# Side-chain replacements in a minibinder against a SnoaL-like protein

The target is a SnoaL-like domain-containing protein from Actinomycetes, and the sequence used may be just one domain of it.

Target sequence: MTTAVETTLAHFNAWTGGDFEEALRHVSPDVVCDTPNGTLTGPEAYRGFMGPFAASLRSSKLLAAFGDDHQALIMYDAETALVADAPGAELHTVRDGLITSIKIIFDRQPFVEARRS

Starting binder, 72 residues: QRRRVLSPALRRRIEEFVERARERDAEFRNPETYYYWFQSIISDARSEGVSPEELEEVKDALAYAWLNIAFP

Backbone model:
């Protein structure tokens, strides 16, 4: 029996470790991801958003992970080529060992500013 | 560590990717199409044996281009 935190951490460790396609194996084909940029439906939309971010990653640090049988909440720091200080928080809902819902909170402004270069 | 430079063909594909992302080309706003291009360029760079440093530069260029799509 895999708890939601175990699934979420496997997903986190995969994308921060440079293997985004492995991270997607923990993601349901029905996933819905709610971000400050809008809603992403399905793994293809999620991949298009998170894949490039993960590719730019220089380092990360998991700050906290909590959860129960169905949900997990993580918070992390990240350093990327795009934005040197890119902390994020994610609430995952997990069913049958797959992430079905993701809510991401992060500050959009540093990314908007990086685009202008 | 074996070091290689990007082929001219791959360099042109990266430039095309960057330009299409900058223009927010309709196909490129489709996440499936965008990610296919994104990953295929990285995969081809790996297959050409570019150095880890060159691969990071490719990833950086593609990620910067992605900002035009994700943060218009």
């Amino acid at each position: 029996m895999t708890t939601a935190v175990e699934t979420t951490l496997a997903h986190f460790n995969a994308w921060t470790g440079g293997d985004f396609e492995e991270a997607l194996r923990h993601v349901s084909p029905d996933v819905v991801c709610d971000t400050p940029n809008g809603t992403l439906t399905g793994p293809e939309a999620y991949r298009g958003f998170m894949g490039p971010f993960a590719a730019s990653l220089r380092s990360s640090k998991l700050l906290a992970a909590f959860g129960d049988d169905h949900q997990a909440l993580i918070m992390y720091d990240a350093e990327t080529a795009l934005v040197a200080d890119a902390p994020g928080a994610e609430l995952h809902t997990v069913r049958d060992g797959l992430i079905t819902s993701i809510k991401i909170i992060f500050d959009r402004q540093p990314f908007v500013e990086a685009r202008r270069s | 560590q074996r070091r290689r430079v990007l082929s001219p063909a791959l360099r042109r594909r990266i430039e095309e990717f960057v330009e299409r992302a900058r223009e927010r080309d309709a196909e490129f706003r489709n996440p499936e199409t965008y990610y296919y291009w994104f990953q295929s360029i990285i995969s081809d760079a790996r297959s050409e044996g570019v150095s880890p440093e060159e691969l990071e530069e490719v990833k950086d260029a593609l990620a910067y281009a992605w900002l035009n799509i994700a943060f218009p």

The site includes a helical stretch of the target from E44 to S56, strand residue R58, a second helical patch from R108 to R115, and loop residues N37, A81, L82 and F106. The binder faces it mainly with helices 2 and 3 and the loop that follows.

All structures and binding effects here are computed, not measured. Each mutant is compared with the parent sequence, the best design up to that point.

## 1. R3F

R3F, in the binder's N-terminal loop, is predicted to improve binding. Neither arginine nor phenylalanine holds a steady contact with the target, so the interface does not explain the gain. F3 joins the parent sequence.

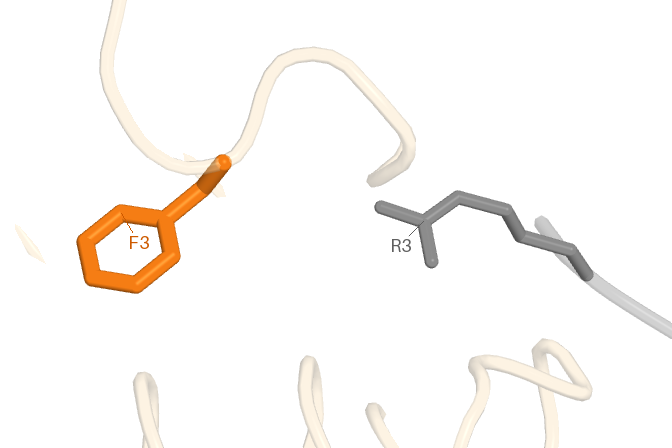
R3F, with the old side chain gray and the new one orange; target residues, blue in these close-ups, are too distant to appear. Here and below, any dashes link polar atoms that lie close in one sampled model; the text counts only contacts that most of the models share.

## 2. F38L

With F38L in helix 2, the binder is predicted to bind far more weakly. F38 rests against target P52 and A55, while leucine reaches only P52; binder N68 also loses target R115. The smaller side chain probably cannot cover this nonpolar patch. F38 stays.

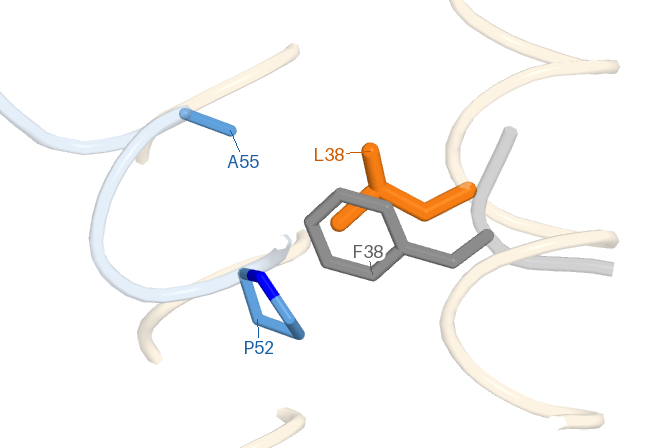
F38L beside target P52 and A55.

## 3. K59D

The helix 3 replacement K59D is predicted to impair binding severely. Both side chains only graze target A55, so contacts offer little explanation. The charge reversal or aspartate's low helix propensity may matter. K59 is kept.

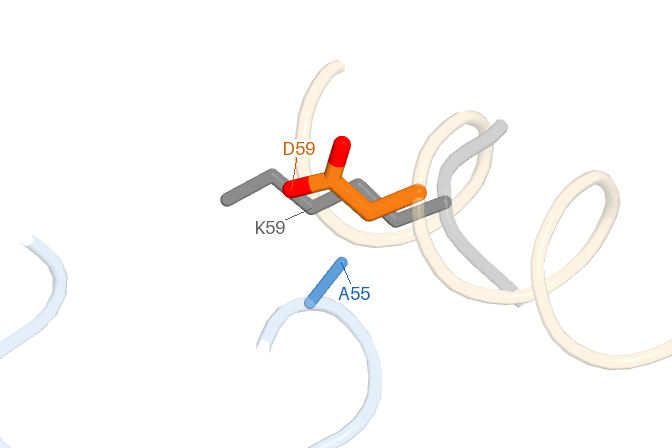
K59D near target A55.

## 4. A63M

A63M, also in helix 3, is predicted to weaken binding greatly. Methionine keeps alanine's contact with target L82 and adds F53 and S56, but binder W66 loses both F53 and L82. Although binder Y64 gains target R115, the longer side chain seems to crowd out the tryptophan. Alanine remains.

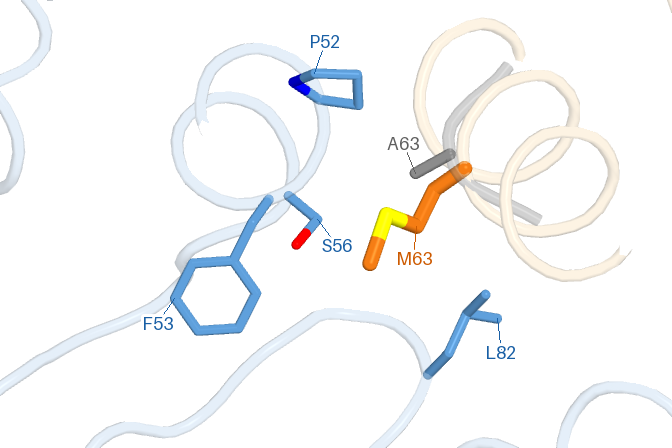
A63M among target P52, F53, S56 and L82.

## 5. L67Y and F71V

Together, L67Y in helix 3 and F71V in the C-terminal loop are predicted to impair binding severely. In the parent sequence, L67 meets target L82, F111, A114 and R115, while F71 lies among N37, F106, R108, F111 and V112. The mutant cannot be placed reliably on the target. Disrupted hydrophobic packing is plausible, but neither replacement can be singled out. Both are dropped.

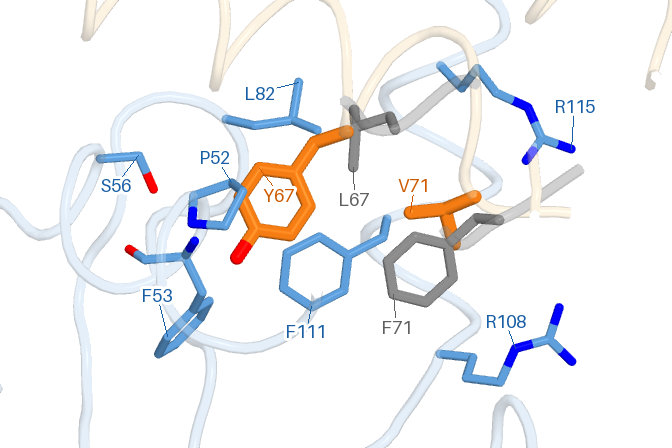
L67Y and F71V, with target residues including L82, R108, F111 and R115.

## 6. E56Q and Y64F

The mutant carrying E56Q and Y64F, both in helix 3, is predicted to bind more tightly. E56 pairs with target R58 in the starting model but has no steady partner in the parent sequence; Q56 hydrogen-bonds to the backbone of target A55. F64 gives up tyrosine's hydrogen bond to the target A81 backbone, yet sits against A81 and L82. Either the amide donor or the less polar ring could be responsible. Both are carried forward.

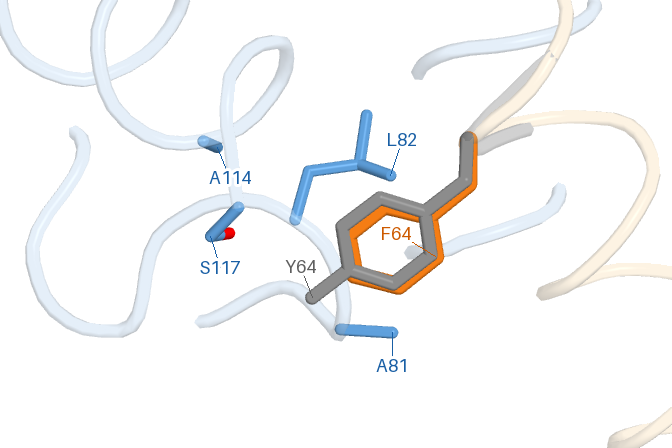
Y64F with target A81, L82, A114 and S117.

## 7. Y35R and N68Q

Combining Y35R in helix 2 with N68Q in helix 3 is predicted to impair binding. Y35 lies across target R47, G48, G51 and P52, whereas arginine merely brushes E44. Q68 stays against target R115 and adds a hydrogen bond to its backbone. Elsewhere, binder W66 loses target F53, and binder R24 approaches the like-charged R115. Losing a flat ring over the glycines may outweigh the gains, though the replacements are not separated. Neither is kept.

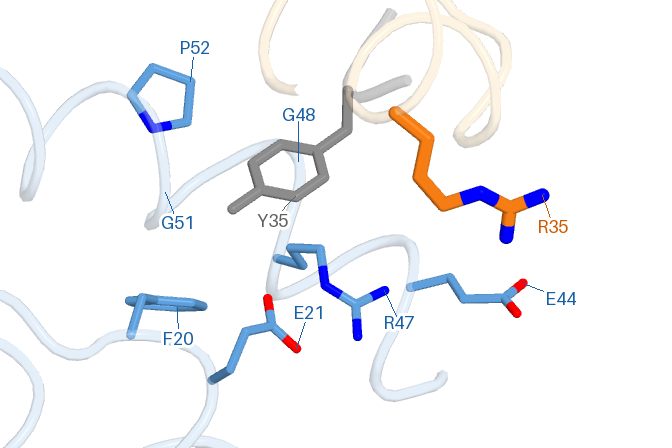
Y35R with nearby target residues, including E44, R47, G48, G51 and P52.

## 8. Y34F

Tighter binding is predicted for Y34F in helix 2. Both rings make only glancing contact with target P52, which leaves the benefit of removing the hydroxyl unexplained. The parent sequence now includes F34.

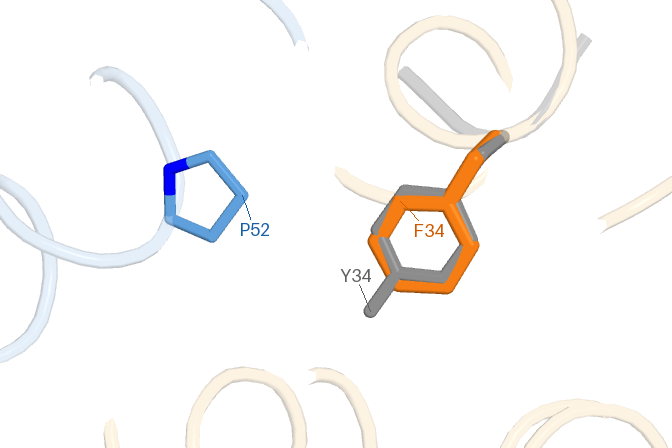
Y34F next to target P52.

## 9. L62F

L62F in helix 3 is predicted to bind much more weakly. Neither residue steadily contacts the target, but other positions gain contacts: binder F34 with target P52, Y35 with target E21, and P72 with target R115. The bulkier ring may disturb the binder's own packing. L62 is retained.

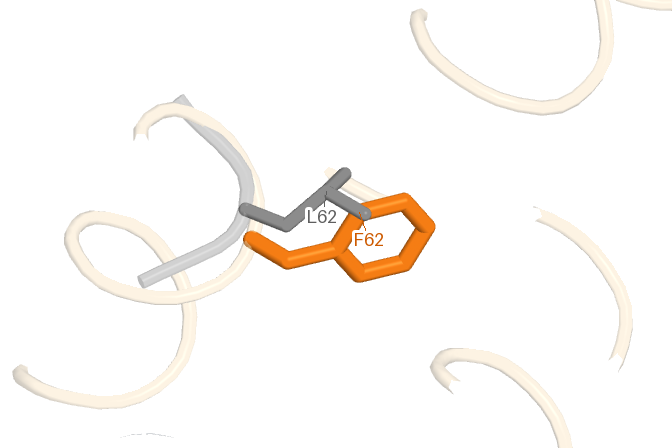
L62F, with no target residue near enough to draw.

## 10. L67T

On its own, L67T in helix 3 is predicted to impair binding. Threonine keeps target L82 and R115 but loses F111 and A114. A new backbone hydrogen bond between binder P72 and target R115 apparently does not compensate for a shorter, more polar side chain in this hydrophobic patch. Leucine stays.

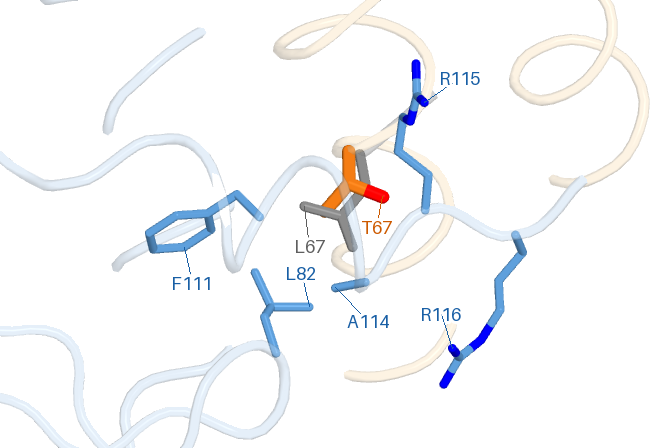
L67T with target L82, F111, A114, R115 and R116.

## 11. P31L

P31L in helix 2 leaves predicted binding essentially unchanged. Contact moves from target A45 to G48 and F49, and binder W66 gains a hydrogen bond to the target G48 backbone. The exchange appears roughly even, and the parent sequence keeps proline.

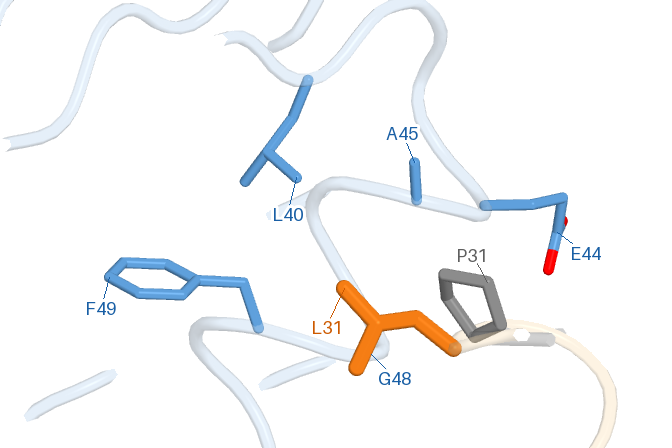
P31L near target L40, E44, A45, G48 and F49.

## 12. E32K

The helix 2 charge reversal E32K is predicted to bind about as well as the parent sequence. E32 sits against the like-charged target E44. Lysine removes that pairing but hardly reaches E44 and forms no salt bridge, suggesting that charge matters little here. E32 remains.

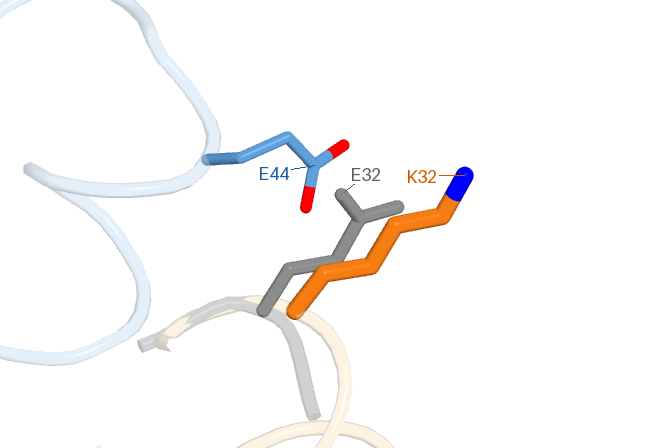
E32K beside target E44.

## 13. L67Q and F71I

Far weaker binding is predicted when L67Q in helix 3 accompanies F71I in the following loop. No dependable bound arrangement emerges, so new contacts cannot be assigned. A polar amide and the loss of an aromatic ring could each spoil the packing around target F111. Both replacements are discarded.

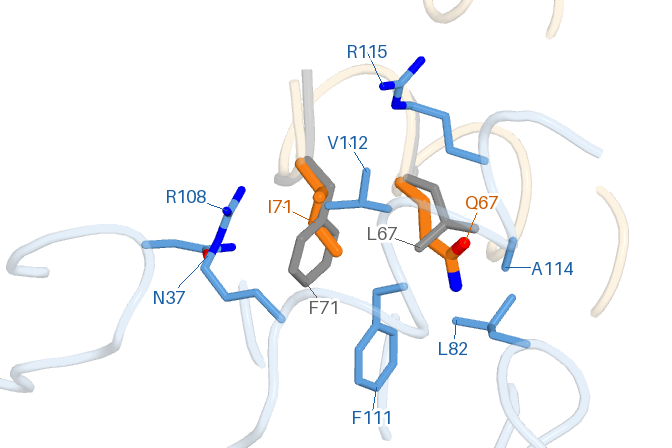
L67Q and F71I overlaid on the parent's pose, with target residues including N37, L82, F111 and R115.

## 14. F38L

Made in the updated parent sequence, F38L is again predicted to impair binding greatly. This time the helix 2 leucine holds neither target P52 nor A55. Binder E32, Q56 and N68 also lose target E44, A55 and R115, respectively, suggesting that the ring helps seat the wider interface. F38 is kept.

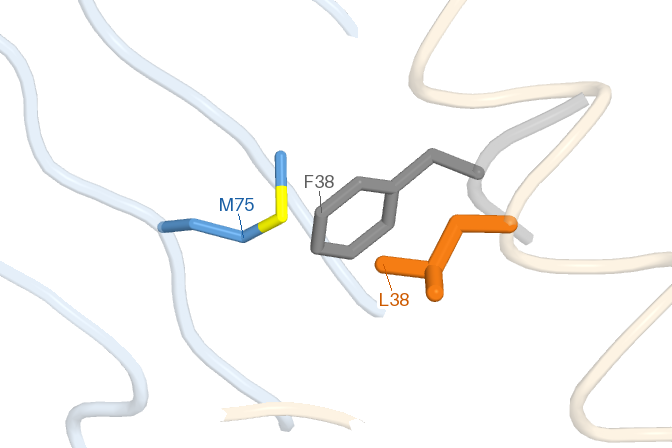
F38L, with the old binder overlaid on the new pose and target M75 drawn.

## 15. L67W

L67W in helix 3 is predicted to bind far more weakly. Tryptophan retains target L82, F111 and R115 but loses A114. Despite some gains elsewhere, binder A63, F64 and N68 lose target L82, A81 and R115, respectively. Given the threonine result, this position seems to need leucine's size and shape as well as its hydrophobicity. L67 stays.

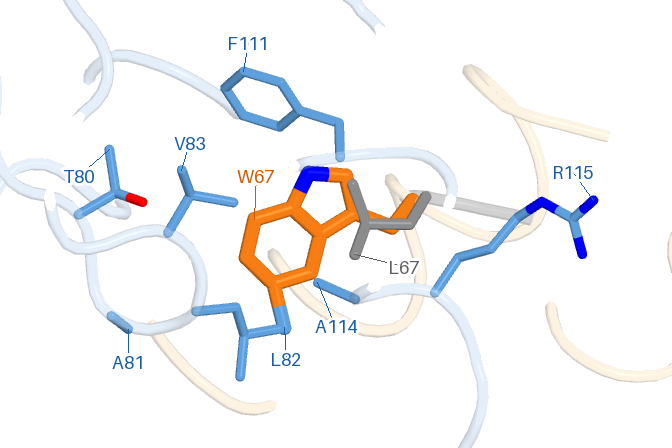
L67W with target residues including A81, L82, F111, A114 and R115.

## 16. D60Y and L67V

Pairing D60Y with L67V in helix 3 is predicted to impair binding sharply. Y60 still meets target A81 but lacks aspartate's salt bridge to R58, and V67 retains only target R115. The binder shifts: its Q56 and K59 leave target A55, and its F64 leaves A81. Lost charge pairing and reduced packing may both contribute. Neither replacement is adopted.

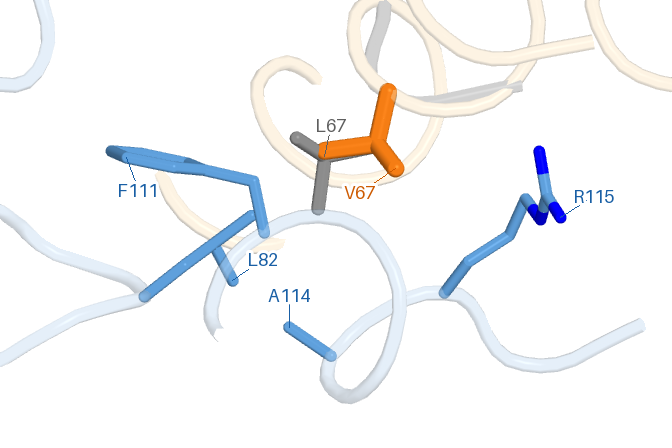
L67V with target L82, F111, A114 and R115.

## The resulting design and the target's preferences

The best design is mutant 8, carrying R3F, Y34F, E56Q and Y64F. It has a confidently modelled interface and is predicted to bind far more tightly than the starting binder.

Final sequence: QRFRVLSPALRRRIEEFVERARERDAEFRNPETFYYWFQSIISDARSEGVSPEELQEVKDALAFAWLNIAFP

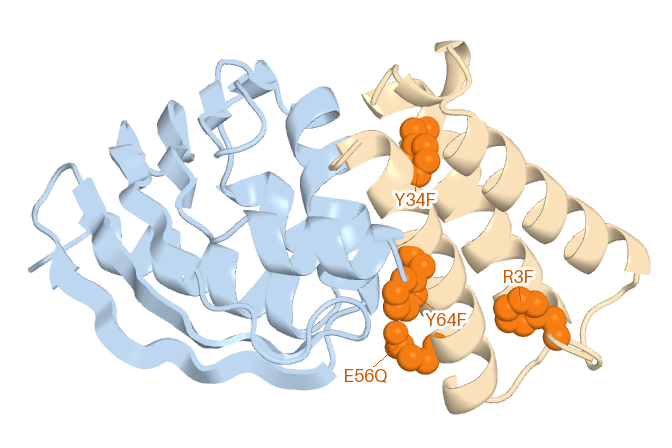
The final complex, with the target pale blue, the binder pale orange and side chains that differ from the start as orange spheres.

The predictions favor a largely hydrophobic binder face with closely fitted side chains. Phenylalanine suits position 38, over target P52 and A55, and leucine suits 67, between target L82 and F111. A small residue at 63 appears to leave room for binder W66, itself never varied, against target F49, P52, F53 and L82.

Aromatic rings at binder 35 and 71, and the salt bridge from binder D60 to target R58, look worth preserving, although they are changed only in double mutants. Q56 and F64 are favored as a pair. Phenylalanine is also favored at 3 and 34, for reasons the contacts do not reveal, while 31 and 32 tolerate the replacements tried.

The predictions argue against shrinking F38, making L67 smaller or larger, adding bulk at 62 or 63, and placing aspartate at 59. Extra contacts look unhelpful when they come at the expense of the existing hydrophobic fit.